The binder, an antibody Fv, covered a mostly helical surface of a transcriptional regulator from Halobacteriales, where acidic side chains lay among hydrophobic ones. All structures and binding outcomes here were estimated by computation, and none was measured.

Target sequence: MSEVDDAILEFLHALGRPGGAQVALPPRPIWYHLVNELETLDKSPATFSRRLKQLTERGLLEMRDENAAYYRISETGLAYLDGEITAEQLLLSEE

Starting binder: VH: QVQLVQSGGGVVQPGRSLKLSCLASGYTGRPRFMNWVKQRPGRGLEWIGRISIESGSTHYNQDFKDRFTISRDKSKNTLYLQMNSLRPEDTAVYYCARGGFFTLSDWGQGTLVTVSS VL: DIQMTQSPSTLSASVGDRVTITCKASENIYFALSWYQQKPGKAPKLLIYGAGNLHTGVPSRFSGSGSGTDFTLTISSLQPDDFATYYCGQFVRKPYTFGQGTKVEVK

Predicted complex (target, then binder):
């Protein structure tokens, strides 16, 4: 787990559930906000796309629609942020 | 749960130095940042700076950058604040706080520093 | 630097009252505002992050709203444990800054 990974998860979690559903965003708005608007990170859009894919493969993110690249934080991602699951435990469980 | 236990405060004369400590327990690698926050008596909160626990990269409030240094010892899970050339206006309670990119989720109990002649 | 301004500075209220505290940022901080509670002699404690998300263990009588520059913390029915000083804070642009505080007193 990298600083980019944590920034993505924390950002998507902080967006919350307006209207009752967890916010989902495509890669470019996530990159745009973390790099351009909030200046939280200085990484390329390609870096973000790779990390979003990896986080989804690890179950920390989920896609809202299987045909669209809209990512939102999963329940596993929330458990990771809350410290209920470590990065080490995630590696063991991804057989 | 992360717990932050602070130490190292006291009464010092102006121009002296002091090093504050913050011991973290229950550390899981997250949140990634440790911060220092100053609160003068009867006043609000003022952010001093933060350090990434993994990389050691620091960011400072410009008002503190010249005299204060944040460091950590990963093997001891301990955060430090080195305060140099202390002035009477540095009299405050100093908090360590653990957080991510957008919040300060866990706070130490605070350490009182008094700078007087 | 982003200046955070809270209103009111002091608020007198009784148990059961609905309490509303406002926080204004001098620049757009989007949704990235946190609220903290501090009792005398104690450390601050996170209540709300991302303008409206309750931190773990915080009672549901606390709620937050707003975006951009104008934010509100609401306590729907004040309890004895809620008499404290409340701070808003932004962790978006360095240096990170806090409001001056709002003291909620018994009256």
């Amino acid at each position: 787990m990298s600083e980019v990974d944590d920034a993505i998860l924390e950002f998507l979690h902080a967006l919350g559930r307006p209207g009752g559903a967890q916010v989902a965003l495509p890669p470019r708005p996530i990159w745009y906000h973390l790099v351009n608007e909030l200046e939280t990170l200085d990484k390329s859009p390609a870096t973000f796309s790779r990390r979003l894919k990896q986080l989804t493969e690890r179950g920390l993110l989920e896609m809202r629609d299987e045909n669209a690249a809209y990512y939102r934080i999963s329940e596993t991602g929330l458990a990771y942020l809350d410290g209920e699951i470590t990065a080490e435990q995630l590696l063991l469980s991804e057989e | 749960q992360v717990q932050l236990v602070q130490s190292g405060g006291g009464v010092v004369q102006p121009g002296r130095s002091l090093k504050l400590s913050c011991l973290a327990s229950g550390y899981t690698g997250r949140p990634r940042f440790m911060n220092w926050v100053k609160q003068r008596p009867g006043r609000g909160l003022e952010w001093i700076g933060r350090i990434s626990i993994e990389s050691g990269s620091t960011h400072y409030n410009q008002d503190f950058k010249d005299r204060f240094t944040i460091s950590r010892d990963k093997s001891k899970n301990t955060l430090y604040l080195q305060m140099n050339s202390l002035r009477p206006e540095d009299t405050a309670v100093y908090y360590c706080a653990r957080g991510g990119f957008f919040t300060l989720s866990d706070w130490g109990q605070g350490t009182l520093v008094t700078v007087s002649s | 630097d982003i200046q955070m301004t809270q209103s009111p500075s002091t608020l007198s209220a009784s148990v059961g009252d609905r309490v509303t505290i406002t926080c204004k940022a001098s620049e757009n901080i989007y949704f990235a505002l946190s609220w903290y509670q501090q009792k005398p002699g104690k450390a601050p404690k996170l209540l709300i992050y991302g303008a409206g998300n309750l931190h773990t263990g915080v009672p549901s009588r606390f709620s937050g709203s707003g975006s951009g520059t104008d934010f509100t913390l609401t306590i729907s029915s004040l309890q004895p444990d809620d008499f404290a000083t409340y701070y808003c804070g932004q962790f978006v642009r360095k240096p990170y800054t806090f409001g001056q505080g709002t003291k909620v007193e018994v009256k």

The prefixes H: and L: mark the binder's heavy and light chains, each numbered sequentially, and unprefixed residues belong to the target. At the start, heavy-chain loops met the acidic E3, D6 and E10, while the light chain reached H13, A14 and L15. Each round made swaps in the template, the best design so far, and was compared with it.

## Round 1: H:G100N + L:A32W

With H:G100N + L:A32W introduced, predicted affinity fell sharply. In CDR-H3, H:G100 had only grazed E10, and in CDR-L1, L:A32 had made no lasting contact. Both swaps added bulk, which this template may have been unable to accommodate, but the variant could not be placed reliably enough to tell.

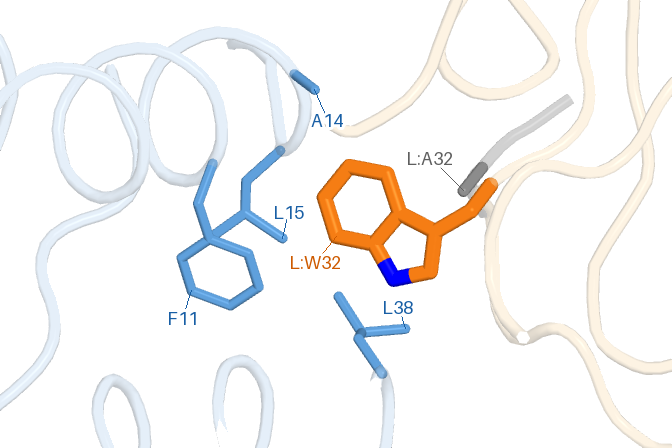
L:A32W near target F11, A14, L15 and L38, with the old side chain gray, the new one orange and target residues blue. In every panel, a dashed line is a polar contact in that particular model; some don't hold up in repeat predictions, and the text doesn't count them.

## Round 2: H:F101H + L:A32W

The H:F101H + L:A32W variant was predicted to bind worse than the template. The CDR-H3 residue H:F101 had rested against E3, D6, A7 and L41, with its backbone hydrogen-bonded to E10. Histidine offered a smaller, more polar ring, but an uncertain binding geometry left the loss unexplained.

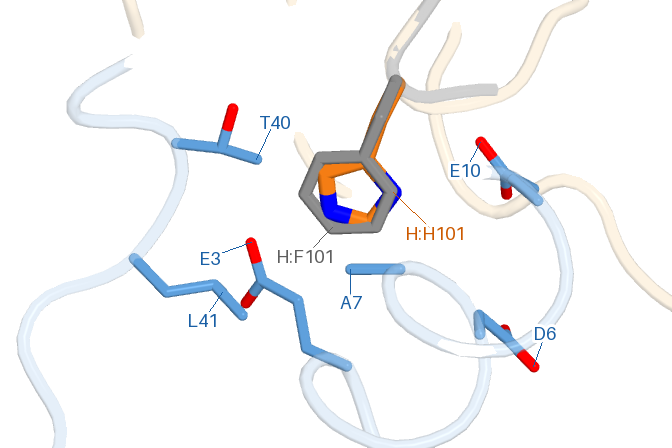
H:F101H with target E3, D6, A7, E10, T40 and L41.

## Round 3: H:S52D + L:V92A + L:R93H

H:S52D + L:V92A + L:R93H rendered the binder more potent in the prediction, and this variant became the template. The contacts did not readily explain why. In CDR-H2, a serine hydrogen bond to E3 gave way to an aspartate near that same acid, normally a repulsive pairing. CDR-L3 positions L:92 and L:93 still only brushed L38 and E37, respectively. L:F31 gained contact with L38, which may have helped, but no single swap could be credited.

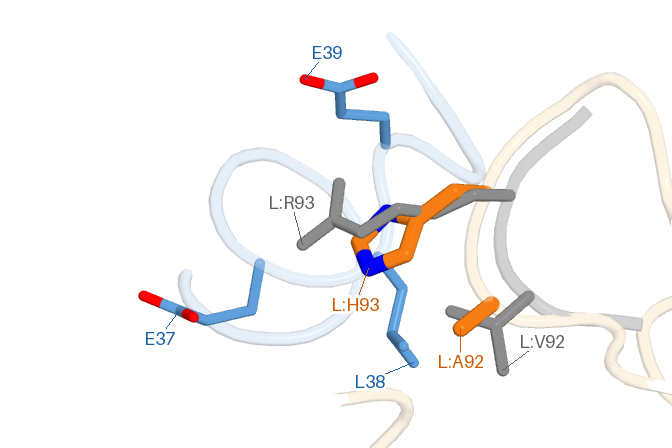
L:R93H and L:V92A beside target E37, L38 and E39.

## Round 4: H:R30Y + H:F101H

Carrying H:R30Y + H:F101H, the binder was predicted to be stronger than the template, and it took over that role. In CDR-H1, H:R30 had formed salt bridges with D6 and E10. Tyrosine gave these up, but lay against D6, E10, Y80 and now L81, and hydrogen-bonded to E10.

H:H101 lost the phenylalanine's contact with L41, kept the backbone bond to E10 and added a side-chain bond to it. Both new rings could combine packing with hydrogen bonding, which plausibly suited this partly acidic, partly hydrophobic patch.

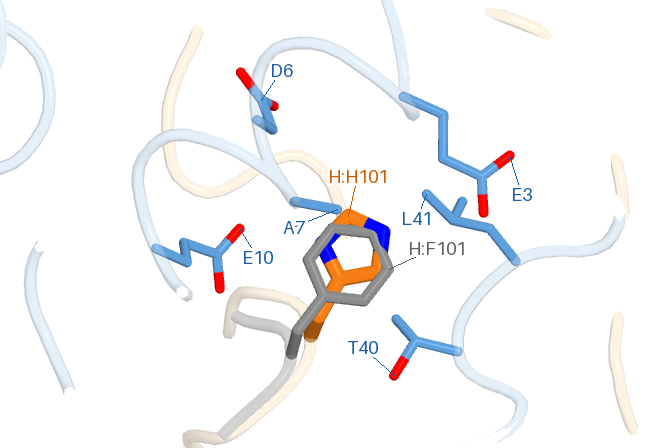
H:F101H among target E3, D6, A7, E10, T40 and L41.

## Round 5: H:T28Q + H:F102N

The predicted outcome for H:T28Q + H:F102N, relative to the template, was a large loss. H:T28 in CDR-H1 had touched T86 and made a backbone hydrogen bond with A87, while H:F102 in CDR-H3 had nestled against E10, L38 and T40. No dependable structure emerged, but a small amide was probably a poor substitute for a ring beside leucine.

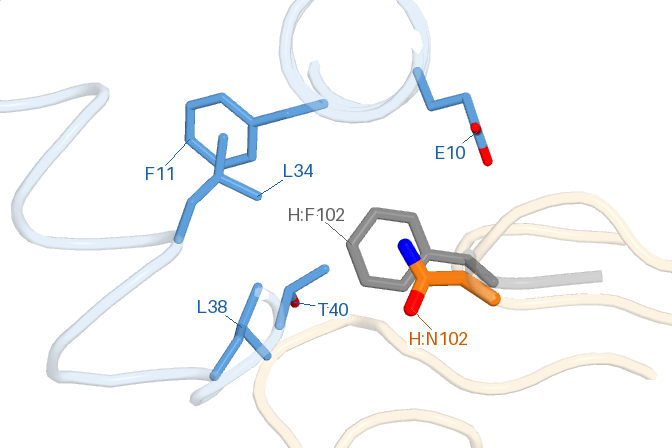
H:F102N overlaid on the template's pose, with target E10, F11, L34, L38 and T40.

## Round 6: H:F102S + L:Y49R

In the H:F102S + L:Y49R variant, the modelled bond with the target was much weaker than in the template. Serine removed the ring at H:102, and arginine replaced a framework tyrosine that had both leaned on H13 and hydrogen-bonded to it. Losing either aromatic could have been responsible, and the new contacts could not be established.

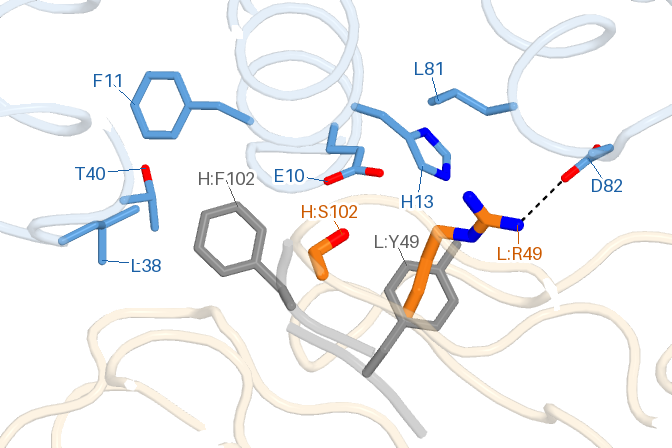
H:F102S and L:Y49R with target E10, F11, H13, L38 and T40.

## Round 7: H:G29S + H:Y30W + H:R50K

With H:G29S + H:Y30W + H:R50K introduced, computed affinity dropped steeply. H:G29 in CDR-H1 and H:R50 in CDR-H2 had been only marginally in touch with Y80 and E3, respectively. Tryptophan at H:30 was bulkier and lacked the tyrosine hydroxyl, so it may have spoiled the fit at E10, though the complex was too uncertain to show this.

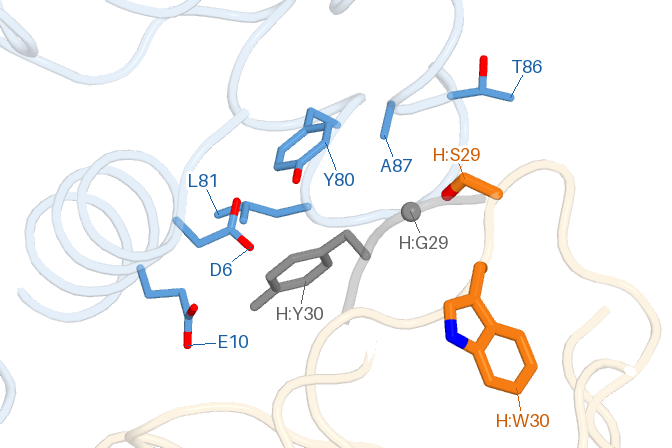
H:Y30W and H:G29S overlaid on the template's pose, with target D6, E10, Y80 and L81.

## Round 8: H:Y30R + H:R32Y

The H:Y30R + H:R32Y variant was predicted to bind far worse than the template, and had no well-defined position on the target. H:R32, in CDR-H1, had formed a salt bridge with D6 and a hydrogen bond to the S2 backbone. Tyrosine could not supply that charge, and restoring arginine at H:30, at the cost of its ring, evidently did not compensate.

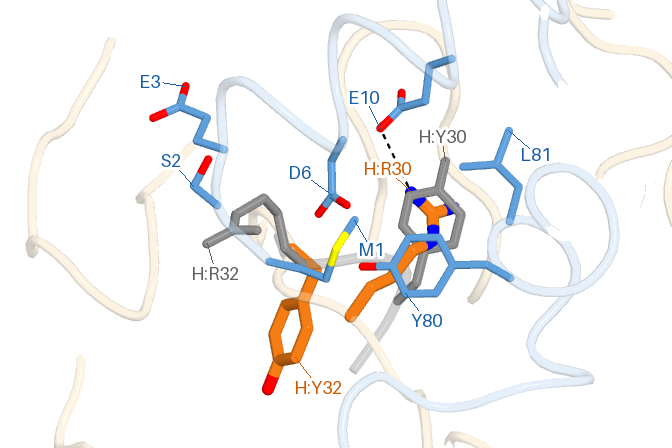
H:Y30R and H:R32Y with target S2, E3, D6, E10, Y80 and L81.

## Round 9: H:Y30W + L:A92Y

H:Y30W + L:A92Y left the binder far less potent in the prediction. Tryptophan again displaced the tyrosine that bonded to E10, while a large ring replaced an alanine that had just skimmed L38. Crowding at either site was possible, but there was no trustworthy model to check.

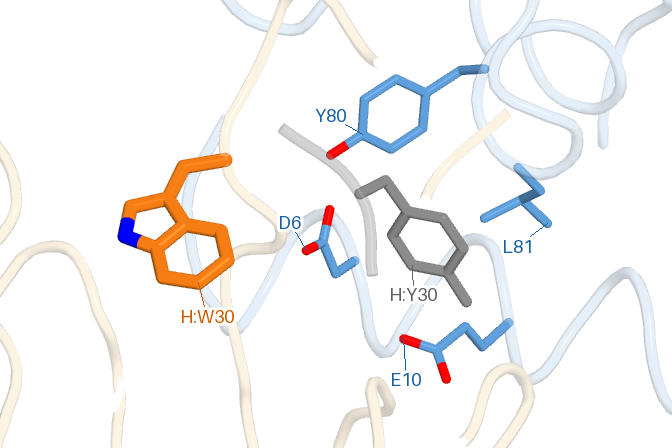
H:Y30W overlaid on the template's pose, with target D6, E10, Y80 and L81.

## Round 10: L:A32K + L:N53V

Carrying L:A32K + L:N53V, the binder was expected to be weaker than the template. Lysine reached toward H33, E37 and L38 but made only glancing contact, with no salt bridge. In CDR-L2, valine touched A14 but could not keep the asparagine's hydrogen bond to its backbone. A polar bond thus seemed to have been traded for little.

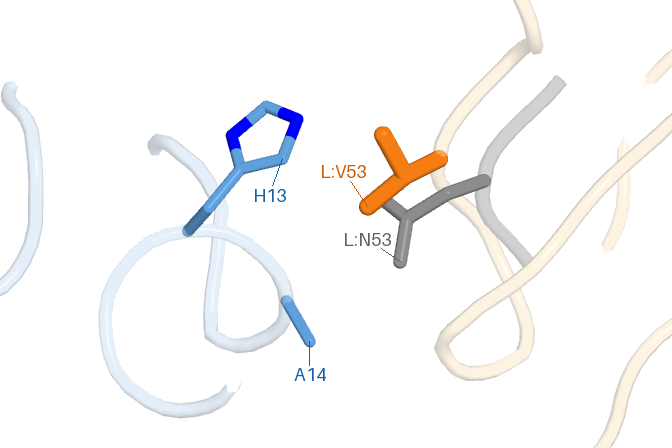
L:N53V beside target H13 and A14.

## Round 11: H:G29N + H:R32K

For H:G29N + H:R32K, the computed outcome against the template was a loss. H:N29 gained a hydrogen bond to E88. Lysine kept the D6 salt bridge and bonded to Y80 and the M1 backbone, but gave up arginine's bond to S2 and its close fit against S2, E3 and D6. L:N53 also lost its bond to A14. The new bonds apparently did not repay those losses.

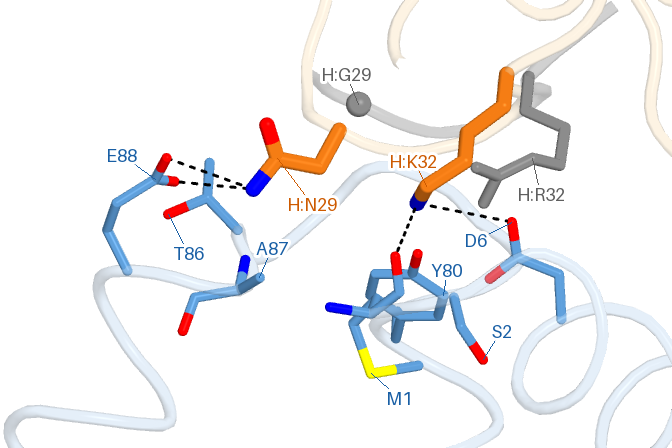
H:R32K and H:G29N with target M1, S2, D6, Y80 and E88.

## Round 12: H:G29F + H:D52G

In the H:G29F + H:D52G variant, the predicted bond with the target was far weaker than in the template. Removing the aspartate should have relieved repulsion from E3. However, taking a glycine from one loop and adding one to another may have reshaped both. Without a credible complex, the cause remained open.

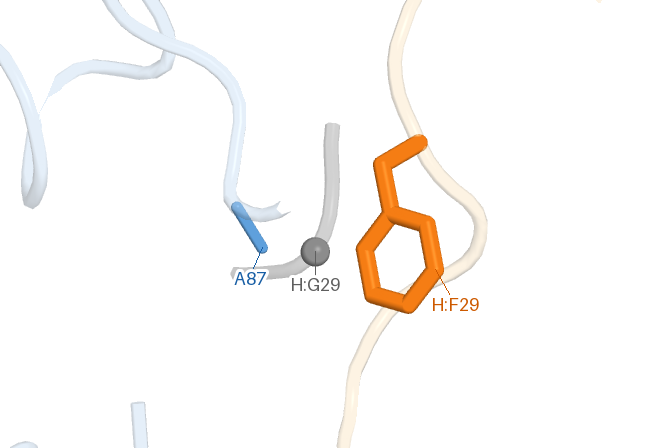
H:G29F overlaid on the template's pose, near target A87.

## Round 13: H:G100N + L:A32W

With H:G100N + L:A32W introduced, predicted affinity rose sharply, and the variant became the template. Where alanine had only brushed L38, L:W32 spread across F11, A14, H33 and L38 and hydrogen-bonded to H33. The indole, broad and hydrophobic yet able to donate a hydrogen bond, seemed well matched to this patch. H:N100 settled against E10, which glycine had hardly reached.

Neighbors shifted too. H:H101 gained a bond to E3, L:F31 exchanged L38 for L15, and L:Y30 met H33 while losing a bond to E37. The same pair had fared very badly in round 1, so its value apparently depended on the swaps adopted since.

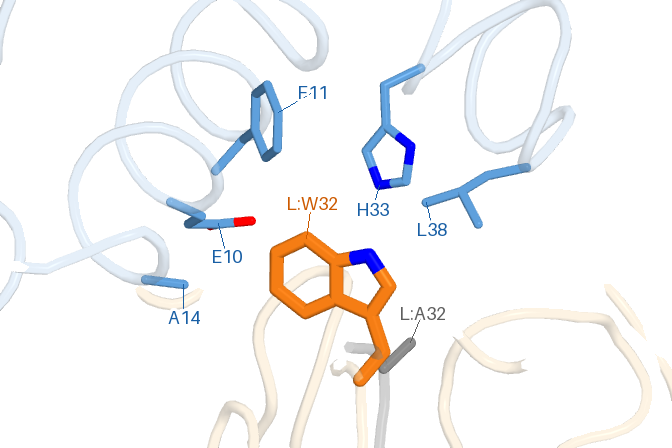
L:A32W with target E10, F11, A14, H33 and L38.

## Round 14: H:Y30L + L:F31Y

The H:Y30L + L:F31Y variant was computed to bind much worse than the template. Leucine could not reproduce the H:Y30 hydrogen bond to E10. In CDR-L1, tyrosine added a hydroxyl to a ring that had sat against the nonpolar F11, A14 and L15. Either mismatch could have mattered, but the variant's placement was unresolved.

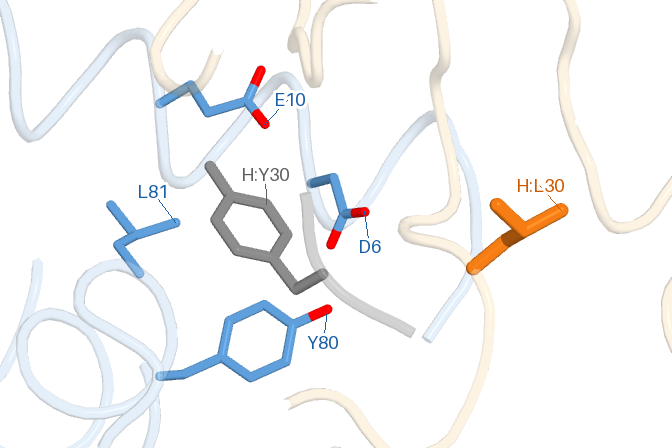
H:Y30L overlaid on the template's pose, with target D6, E10, Y80 and L81.

## Round 15: H:R32K + H:F102L

H:R32K + H:F102L made the binder far less potent in the prediction. Lysine again kept the D6 salt bridge while losing the snug fit against E3 and D6. Leucine at H:102 retained E10 but no longer reached L34 or L38. A new salt bridge from H:R50 to E3 and a hydrogen bond from L:W32 to E37 did not make up the difference, suggesting that shape mattered as well as charge.

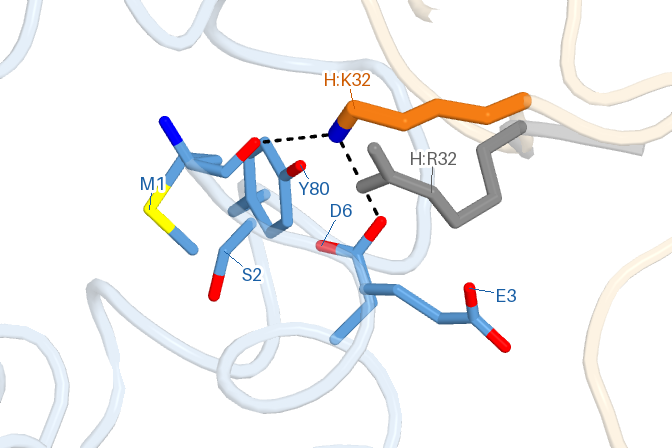
H:R32K with target M1, S2, E3, D6 and Y80.

## Round 16: H:H101F + L:Y30S

Carrying H:H101F + L:Y30S, the binder was predicted to be much weaker than the template. Phenylalanine regained L41 and kept the backbone bond to E10, but lost histidine's side-chain bonds to E3 and E10. In CDR-L1, serine held none of the tyrosine's contacts with H33, E37 and L38. Both losses plausibly contributed.

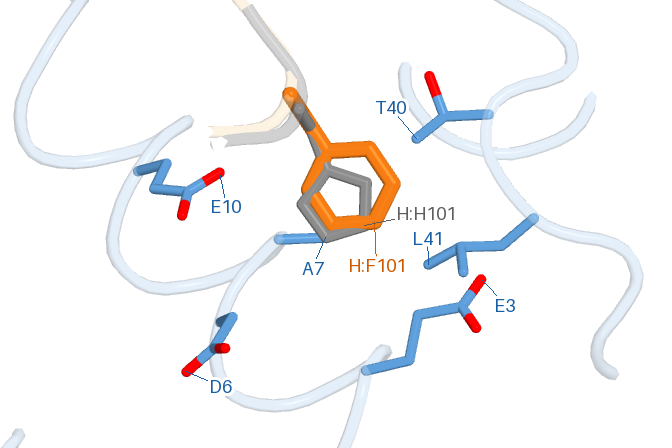
H:H101F with target E3, D6, A7, E10, T40 and L41.

## Round 17: H:Y30D + H:F102I + L:Y49L

The modelled outcome for H:Y30D + H:F102I + L:Y49L was a large loss against the template. Aspartate put a negative charge where tyrosine had met D6 and E10, isoleucine replaced the ring against L34 and L38, and leucine could not hydrogen-bond to H13. Each was a possible cause, and no firm structure was available to separate them.

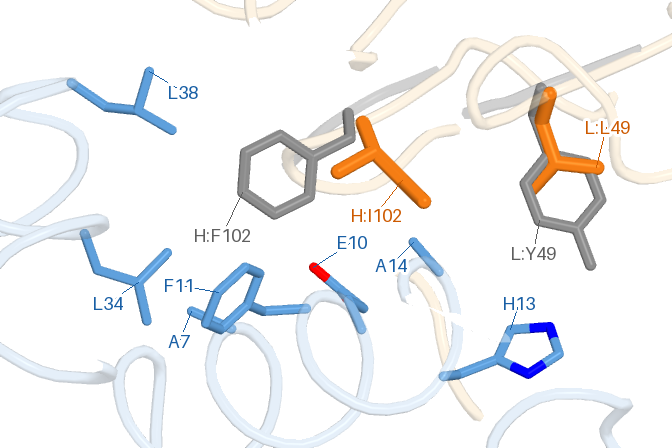
H:F102I and L:Y49L overlaid on the template's pose, with target E10, H13, L34 and L38.

## Round 18: H:T28S + H:R32Y + H:H101F

In the H:T28S + H:R32Y + H:H101F variant, the computed bond with the target was far weaker than in the template. Serine trimmed the residue touching T86, while the other swaps removed the side chains that had bonded to D6, E3 and E10. The acidic patch had probably lost key partners, although the new arrangement could not be pinned down.

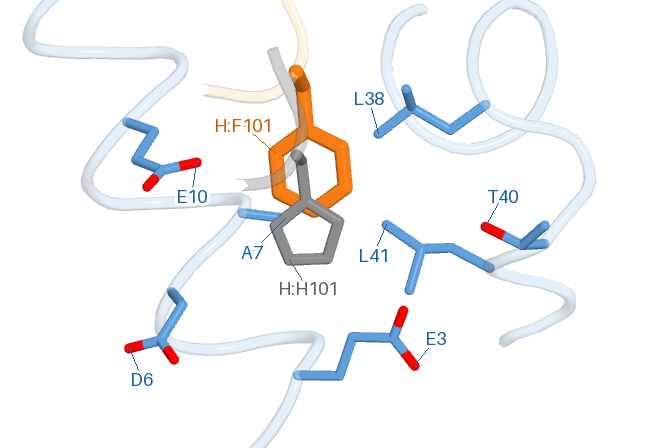
H:H101F with target E3, D6, A7, E10, L38, T40 and L41.

## What the target wants

The best design came from round 13. It carried H:R30Y + H:S52D + H:G100N + H:F101H + L:A32W + L:V92A + L:R93H and was predicted to bind far better than the start, with a confidently modelled interface.

Final binder: VH: QVQLVQSGGGVVQPGRSLKLSCLASGYTGYPRFMNWVKQRPGRGLEWIGRIDIESGSTHYNQDFKDRFTISRDKSKNTLYLQMNSLRPEDTAVYYCARGNHFTLSDWGQGTLVTVSS VL: DIQMTQSPSTLSASVGDRVTITCKASENIYFWLSWYQQKPGKAPKLLIYGAGNLHTGVPSRFSGSGSGTDFTLTISSLQPDDFATYYCGQFAHKPYTFGQGTKVEVK

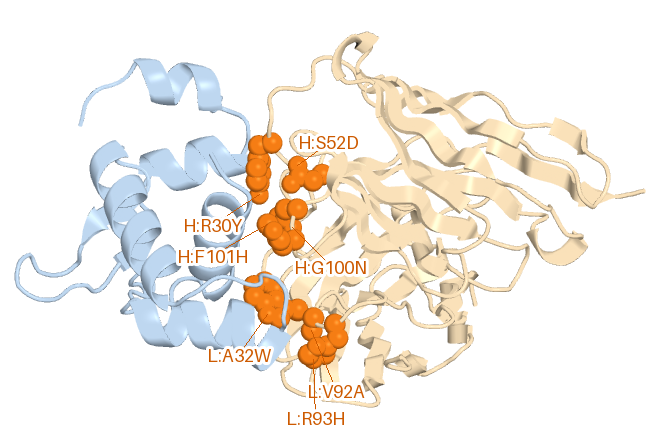
The whole final complex, with the target pale blue, the binder pale orange and side chains that differ from the start as orange spheres.

Along the acidic E3, D6 and E10, the predictions favored side chains that both fitted closely and made polar bonds: arginine at H:32 for D6, histidine at H:101 for E3 and E10, and tyrosine at H:30, bonding to E10 while covering Y80 and L81. H:N100 also lay against E10.

Over F11, A14, L15, H33, L34 and L38, they favored aromatic rings: H:F102, L:Y30, L:F31 and, once the earlier swaps were in place, L:W32. L:Y49 and L:N53 supplied hydrogen bonds to H13 and the A14 backbone.

The predictions argued against shrinking H:F102, replacing H:Y30 or H:R32 even with similar residues, and adding a side chain at H:G29. Because every swap was tested in company, these preferences remained inferences, best applied with the rest of the template in mind.